Researcher: An arginine on a helix of our target, a STAS/SEC14 domain-containing protein, lies cradled in the starting nanobody's CDR2.

Target: MKLFENEYVTLSIDENIPCLEWIGKKYMPSEAFKESEEKSLELYLKYKDRHPGMQWFIDASEVGPVSLQDTEWVIENILPQFAAAGLIKEAFVMPTRAIGKITVDNYRSDAGETIEIELFDTTEAAKDWLKS

Starting nanobody: QVQLVESGGGLVQAGGSLRLSCAASRSDVILLIFGWYRQAPGKQRELVADIAPDGTAIYADSVKGRFTIARDNAKNTAYLQMNSLKPEDTAVYYCNALFFLRWYTNLWGQGTQVTVSS

The predicted pose of the binder on its target:
């Protein structure tokens, strides 16, 4: 179910997981990246009660990296709100040639809420993990 | 903050060897692609070698058989062994890493000069 689309990103729900899908189309300037994160949070909050256990799937493979400053902004301004809203899993598709799954440190909020974060080489593997 | 700390550059005679090191300043980040680019005066920056988390490496054709890249994931450090150096290898060598800290980020080192005298 597609919810939002612009030049840079498509946001949708895969009802079978369930998950919010963030699909990047191309390189994103900082402003566009931050707007995509804020929109993702807005849509998660709007739809999470209709989709119990909704998690977050991210395909950043076509976007490439963002700045360290923008990463820190996500940590400070976005992730705490997702954690407070009940997100517990976030799966990324890697923009690299690595094979398989890469486990990273969990995000932990000041209130002690955690989000497990995993990096995958394919969409299928990422979504299989989100179901588990 | 995450920084890449480079070492090992310098002056060497043709046919000689140097070993470059690059270490991330934090151990809690995951380094995905790790490697070196180089830039000679008046030229574009070019890939020398990079290495994926599983140890698979890519080399520029101009350095195959002479340079070897390796990584120590426990120390978040990469090494470039440069053998049979030629004057054409003279350049500033830049460490580069794609890493993950809640999102993908690209980071560059400050660069280290390698000069190969004939």
């Amino acid at each position: 179910m597609k919810l939002f689309e612009n030049e840079y990103v498509t946001l949708s729900i895969d009802e079978n997981i369930p998950c919010l899908e963030w699909i990047g189309k191309k390189y994103m300037p900082s402003e566009a990246f931050k707007e995509s994160e804020e929109k993702s949070l807005e849509l998660y909050l709007k739809y999470k009660d209709r989709h119990p256990g909704m998690q977050w799937f991210i395909d950043a493979s076509e976007v490439g990296p963002v700045s360290l400053q923008d990463t820190e902004w996500v940590i400070e301004n976005i992730l705490p709100q997702f954690a407070a809203a009940g997100l517990i899993k976030e799966a990324f598709v890697m923009p690299t040639r690595a094979i398989g799954k890469i486990t990273v440190d969990n995000y932990r909020s000041d209130a002690g809420e955690t989000i497990e974060i995993e990096l995958f080489d394919t969409t299928e593997a990422a979504k299989d993990w989100l179901k588990s | 903050q995450v920084q890449l700390v480079e070492s090992g550059g310098g002056l060497v005679q043709a046919g000689g060897s140097l070993r470059l090191s690059c270490a991330a300043s934090r151990s809690d980040v995951i380094l995905l692609i790790f490697g070196w680019y180089r830039q000679a005066p008046g030229k574009q920056r070019e890939l020398v070698a990079d290495i994926a988390p599983d140890g698979t490496a890519i080399y520029a054709d101009s350095v195959k058989g002479r340079f070897t890249i390796a990584r120590d994931n426990a120390k978040n450090t990469a090494y470039l062994q440069m053998n049979s150096l030629k004057p054409e290898d003279t350049a500033v060598y830049y460490c580069n890493a794609l890493f993950f800290l809640r999102w993908y980020t690209n980071l560059w080192g400050q660069g280290t000069q390698v000069t190969v005298s004939s």

Modeller: That is target Arg97, salt-bridged to binder Asp50. Numbering is sequential along each chain, not by an antibody scheme. All structures and binding changes here are computed predictions, not observations. Each variant alters the baseline, the best binder so far.

Researcher: Binder Ile33 in CDR1 rests on target Thr96 and Arg97, and Phe100 in CDR3 on target Phe92, Val104, Ile117 and Leu119. How does p.Ile33Ala + p.Phe100Leu look for binding?

Modeller: Poor; predicted binding deteriorates sharply, with no reliable pose. Both side chains shrink, probably sacrificing hydrophobic packing.

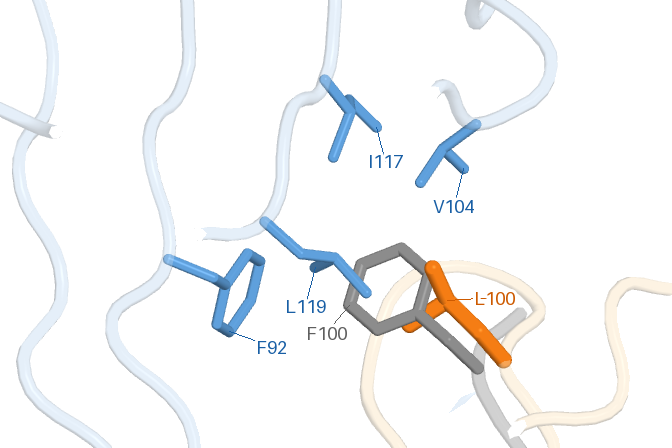
The p.Phe100Leu site, with the old side chain gray, the new one orange, and target Phe92, Val104, Ile117 and Leu119 blue. Here and below, any dashes link polar atoms that lie close in one sampled model; some don't hold up in repeat predictions, and the text doesn't count them.

Researcher: CDR3's Tyr104 touches target Ala60, Pro65, Phe92, Met94 and Pro95, and hydrogen-bonds to the target backbone at Val66 and Val93. Could p.Tyr104Glu cost the binder some grip?

Modeller: Yes, the modelled grip loosens greatly, and the pose is uncertain. A carboxylate probably suits this nonpolar patch poorly.

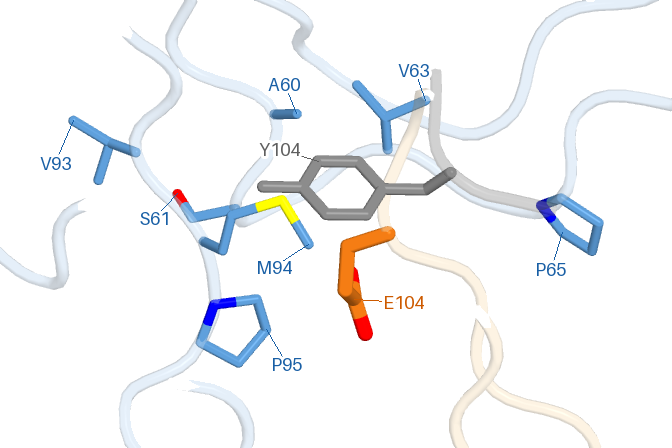
The p.Tyr104Glu site with target Ala60, Pro65, Met94 and Pro95.

Researcher: Binder Asp28 in CDR1 grazes target Asp105, and Phe99 in CDR3 leans on target Leu68. Is p.Asp28Leu + p.Phe99Ala predicted to strengthen or weaken binding?

Modeller: Neither; predicted binding stays about the same, so the baseline stands. Binder Leu28 still grazes its neighbour, Ala99 loses contact, and Asn106 leaves target Pro65. The lost packing seems dispensable here.

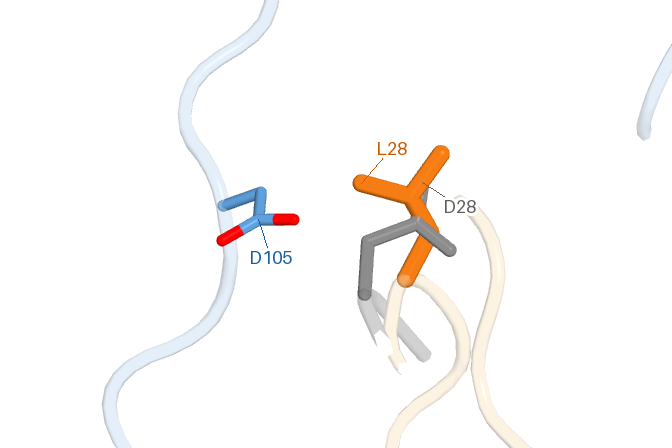
The p.Asp28Leu site beside target Asp105.

Researcher: CDR3's Arg102 lies against target Ile75 and Leu79, and binder Tyr104 covers the nonpolar patch. Any binding penalty from p.Arg102Pro + p.Tyr104Arg?

Modeller: Yes, a large predicted penalty, without a trustworthy pose. Proline may distort the loop, and arginine may misplace a charge.

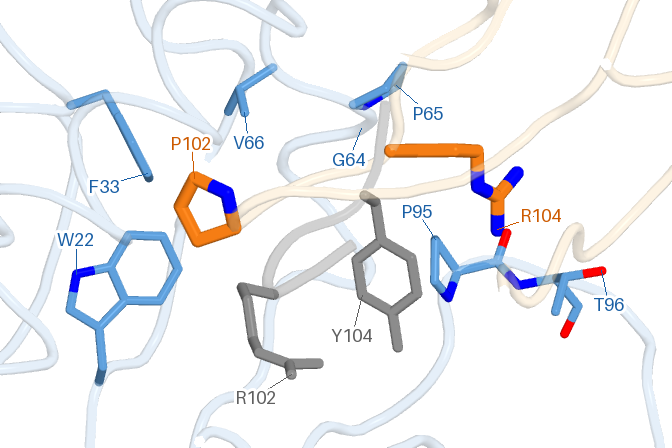
The p.Arg102Pro + p.Tyr104Arg variant laid onto the earlier pose, with target Phe33, Pro65 and Pro95.

Researcher: CDR1's Ile30 and CDR3's Phe100 both touch target Val104. How does p.Ile30Ser + p.Phe100Trp look?

Modeller: Poor; computed binding deteriorates. Binder Trp100 keeps the old ring's partners and adds target Met94, but Ser30 only skims target Val104. Lost packing or extra bulk could be responsible.

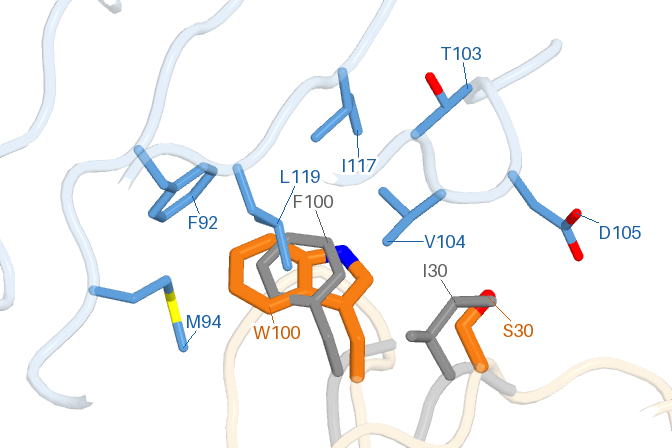
The p.Ile30Ser + p.Phe100Trp sites with target Phe92, Met94 and Val104.

Researcher: CDR2's Ala52 sits against target Arg97, and binder Phe100 against the target's hydrophobic strands. Could p.Ala52His + p.Phe100Leu cost some grip?

Modeller: Yes, the predicted grip loosens severely, leaving no dependable pose. Leucine at binder position 100 is again a suspect, though histidine might crowd target Arg97.

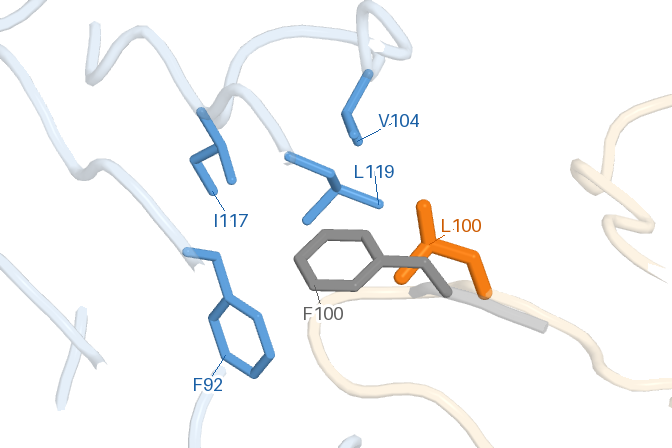
The p.Phe100Leu site with target Phe92, Val104, Ile117 and Leu119.

Researcher: With binder Arg102 on target Ile75 and Leu79, and binder Tyr104 between target Pro65 and Pro95, should p.Arg102Gly + p.Tyr104Trp strengthen or weaken binding?

Modeller: It is predicted to strengthen it, and becomes the baseline. Binder Gly102 makes only glancing contacts. Trp104 adds target Gly64 and keeps the backbone bond to Val66, but loses target Phe92 and Val93. A broader ring may cover the patch better, or glycine may relax the loop.

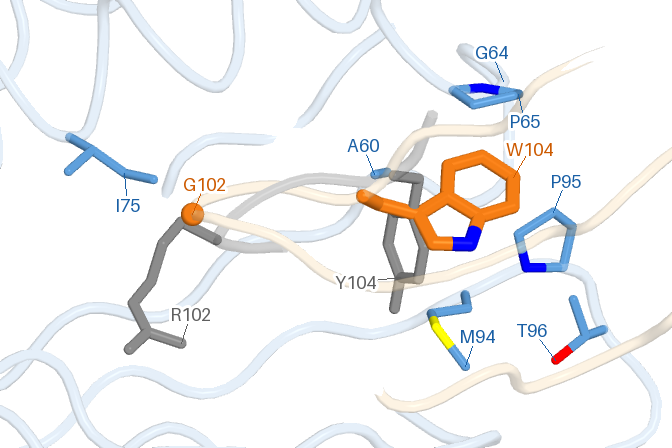
The p.Arg102Gly + p.Tyr104Trp sites with target Gly64, Pro65, Ile75 and Pro95.

Researcher: Binder Asp28 brushes target Asp105, while CDR3's Trp103 occupies a pocket including target Trp22, Phe33, Glu37, Trp56 and Phe92. Any penalty from p.Asp28Gly + p.Trp103Arg?

Modeller: None; it's a predicted bonus, and both substitutions carry forward. Binder Gly28 has no stable contact. Arg103 forms salt bridges with target Glu37 and Glu90 while lying against Phe33, Trp56, Val74 and Phe92. Its long stem and positive tip plausibly suit an aromatic pocket containing acids, although glycine may contribute.

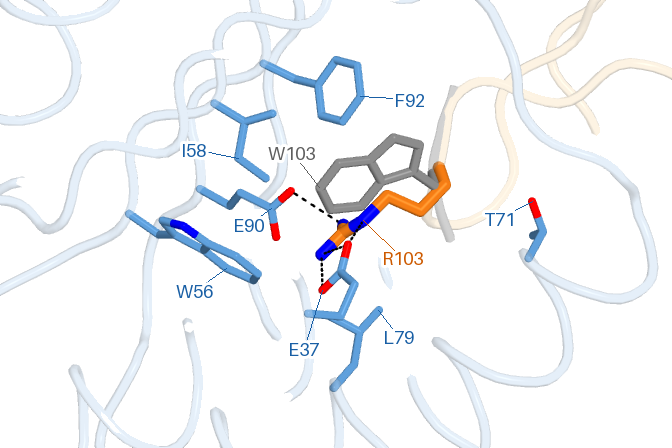
The p.Trp103Arg site with target Glu37, Trp56, Glu90 and Phe92.

Researcher: Binder Arg103 now bridges those glutamates, and Trp104 spans the target's two prolines. How does p.Arg103Trp + p.Trp104Glu look?

Modeller: Poor; modelled binding deteriorates. The salt bridges vanish, and binder Glu104 keeps its backbone bond but loses target Gly64, Pro95 and Ala98. Either loss could matter.

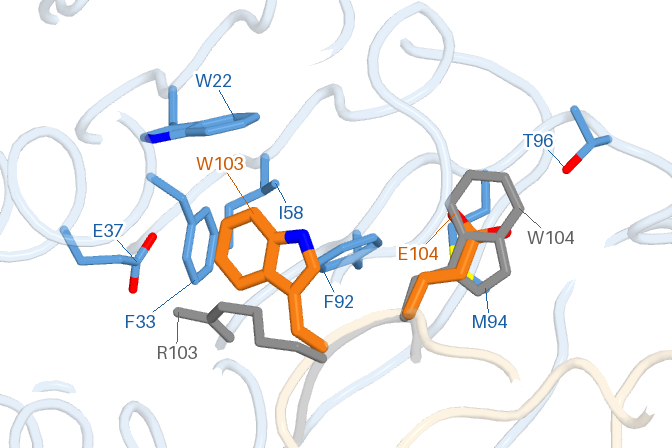
The p.Arg103Trp + p.Trp104Glu sites with target Phe33, Glu37, Phe92 and Met94.

Researcher: Binder Ala52 touches target Arg97. Could p.Ala52Asn cost some grip?

Modeller: No, the predicted grip stays about as before, and alanine is retained. Asparagine adds a hydrogen bond to target Arg97's backbone, perhaps only repaying the cost of shedding water.

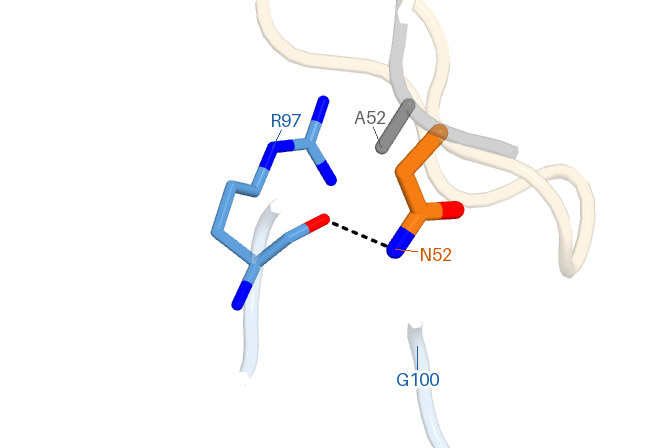
The p.Ala52Asn site with target Arg97 and Gly100.

Researcher: CDR3's Asn106 touches target Pro65 and pairs backbones with target Val66. Should p.Asn106Glu strengthen or weaken binding?

Modeller: It is predicted to strengthen it, and joins the baseline. Glutamate keeps the same contacts, while binder Trp104 picks up target Ala60. The contacts don't clearly explain the gain.

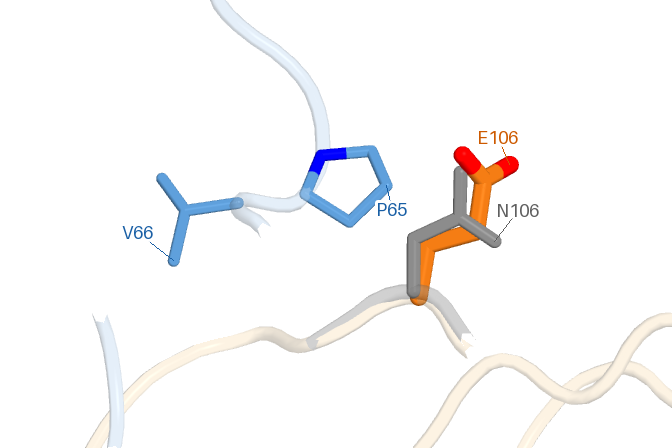
The p.Asn106Glu site with target Pro65 and Val66.

Researcher: CDR1's Phe34 makes no lasting target contact, and CDR3's Leu98 meets target Pro65. Any penalty from p.Phe34Val + p.Leu98Glu?

Modeller: None; it's a computed bonus, giving a new baseline. Binder Val34 stays off the interface, Glu98 still meets target Pro65, and binder Leu101 loses target Thr71. These contacts leave the improvement unexplained.

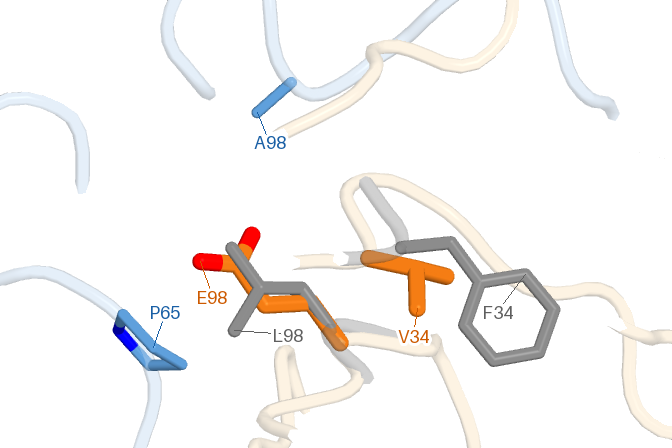
The p.Phe34Val + p.Leu98Glu sites with target Pro65 and Ala98.

Researcher: Binder Trp104 covers target Ala60, Gly64, Pro65, Phe92, Met94, Pro95 and Ala98. How does p.Trp104Arg look?

Modeller: Very poor; predicted binding deteriorates steeply. Arginine abandons the patch and the backbone bond, instead forming a salt bridge with target Asp105. That charge pair apparently cannot replace the ring's packing.

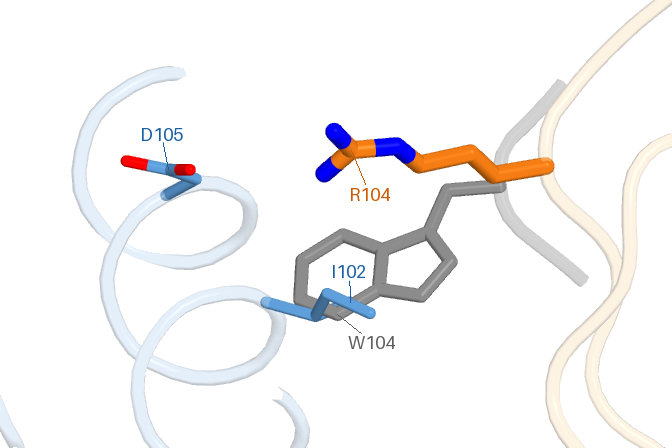
The p.Trp104Arg site, with the old binder laid onto the new pose, beside target Ile102 and Asp105.

Researcher: Binder Phe99 and Thr105 touch target Leu68, and the threonine also hydrogen-bonds to target Thr71. Could p.Phe99Met + p.Thr105Ile cost some grip?

Modeller: Yes, the modelled grip loosens. Binder Met99 finds no consistent partner, and Ile105 contacts target Val66, Leu68 and Thr71 without the hydrogen bond. Since an earlier variant tolerates losing Phe99, the missing hydroxyl is the likelier cause, though it isn't isolated.

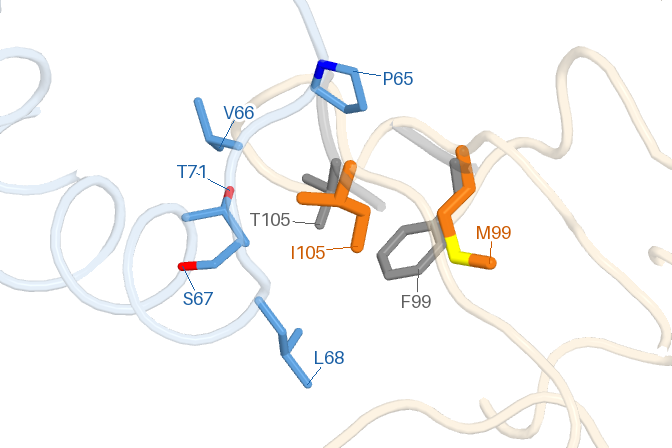
The p.Phe99Met + p.Thr105Ile sites with target Val66, Leu68 and Thr71.

Researcher: Binder Phe100 covers the hydrophobic strands, and Arg103 pairs with target Glu37 and Glu90. Should p.Phe100Leu + p.Arg103Leu strengthen or weaken binding?

Modeller: It is predicted to weaken it greatly. Binder Leu100 loses target Phe92, Met94 and Ile117, while binder Leu103 occupies the pocket without salt bridges. Hydrophobicity alone seems insufficient for this pair.

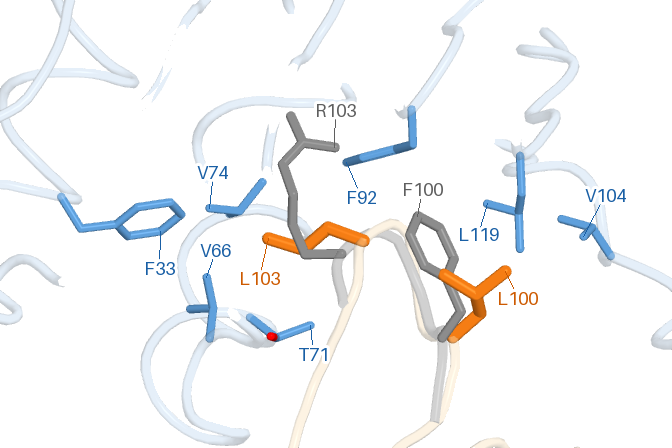
The p.Phe100Leu + p.Arg103Leu sites with target Phe33, Phe92, Val104 and Leu119.

Researcher: CDR2's Ile51 hardly reaches target Arg97, and binder Trp104 fills the nonpolar patch. Any penalty from p.Ile51Val + p.Trp104Leu?

Modeller: Yes, a predicted penalty. Binder Val51 remains marginal, while Leu104 keeps the backbone bond but loses target Ala60, Gly64, Phe92 and Ala98. Leucine is probably too small.

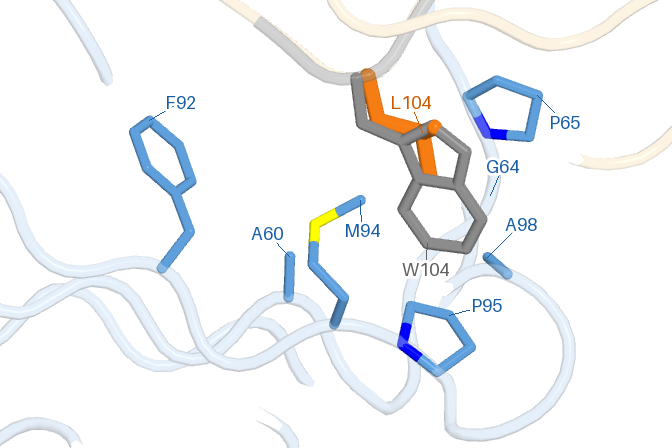
The p.Trp104Leu site with target Ala60, Pro65, Phe92 and Pro95.

Researcher: CDR1's Leu32 touches target Ile102. How does p.Leu32Phe look?

Modeller: Unremarkable, with predicted binding essentially unchanged, so leucine stays. Phenylalanine adds target Met94, Ile99 and Leu119, but the extra contacts bring no evident benefit.

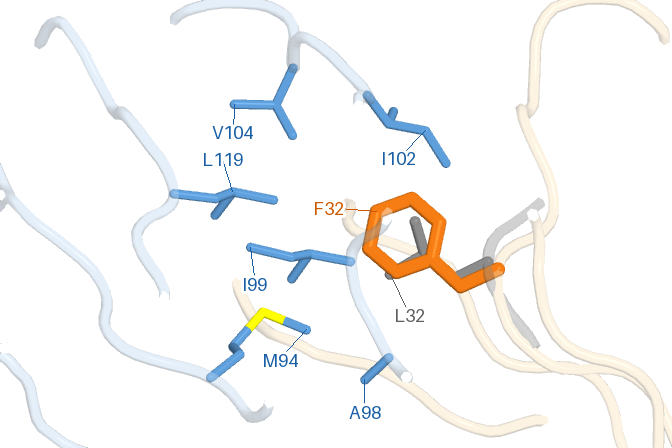
The p.Leu32Phe site with target Met94, Ile99, Ile102 and Leu119.

Researcher: Binder Ala52 adjoins target Arg97, and binder Arg103 holds the pocket's glutamates. Could p.Ala52Trp + p.Arg103Lys cost some grip?

Modeller: Yes, the computed grip loosens drastically, and no convincing pose emerges. Tryptophan may be too bulky, or lysine may fail to span both acids as arginine's forked tip does.

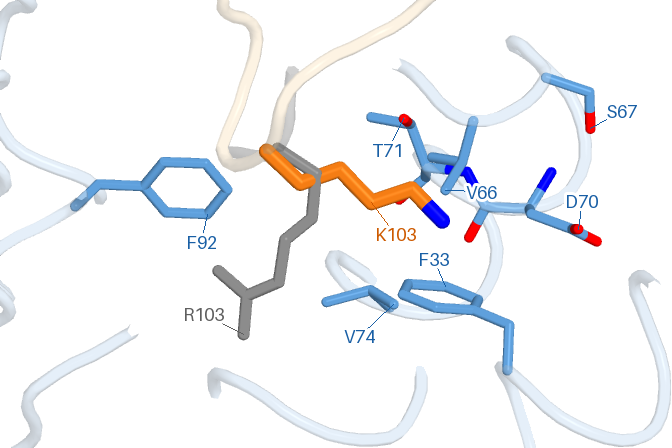
The p.Arg103Lys site, with the variant laid onto the earlier pose, near target Phe33, Thr71, Val74 and Phe92.

Researcher: Which design comes out best?

Modeller: The one carrying p.Asp28Gly + p.Phe34Val + p.Leu98Glu + p.Arg102Gly + p.Trp103Arg + p.Tyr104Trp + p.Asn106Glu. It is predicted to bind far better than the start, with a confidently modelled interface.

Its sequence: QVQLVESGGGLVQAGGSLRLSCAASRSGVILLIVGWYRQAPGKQRELVADIAPDGTAIYADSVKGRFTIARDNAKNTAYLQMNSLKPEDTAVYYCNAEFFLGRWTELWGQGTQVTVSS

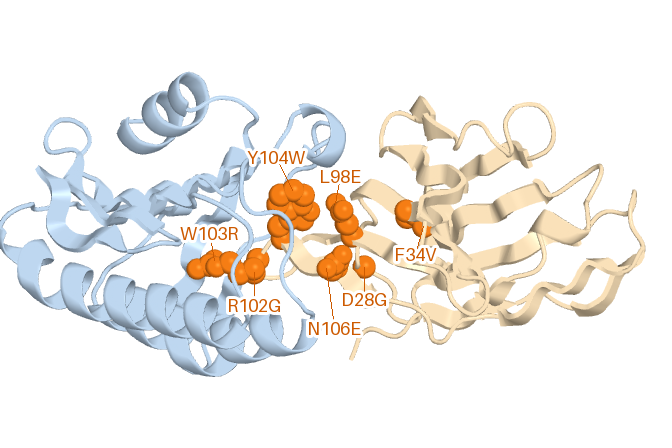
The whole final complex, with the target pale blue, the binder pale orange, and side chains differing from the start as orange spheres.

Researcher: What does this target want from a binder?

Modeller: The predictions favor an interface carried by CDR3. Binder position 104 suits a broad aromatic ring between target Pro65 and Pro95, with its backbone bonded to target Val66. Position 103 suits arginine, reaching through the aromatic pocket to target Glu37 and Glu90. They also favor binder Phe100 on the hydrophobic strands and Thr105 bonded to target Thr71, although the evidence for positions 100, 103 and 105 comes from paired substitutions. Binder Glu106 helps for unclear reasons, and alanine or asparagine at position 52 fits beside target Arg97.

They argue against charged or smaller side chains at binder position 104 and, more tentatively, against leucine at 100, replacing arginine at 103, or bulky rings at 52.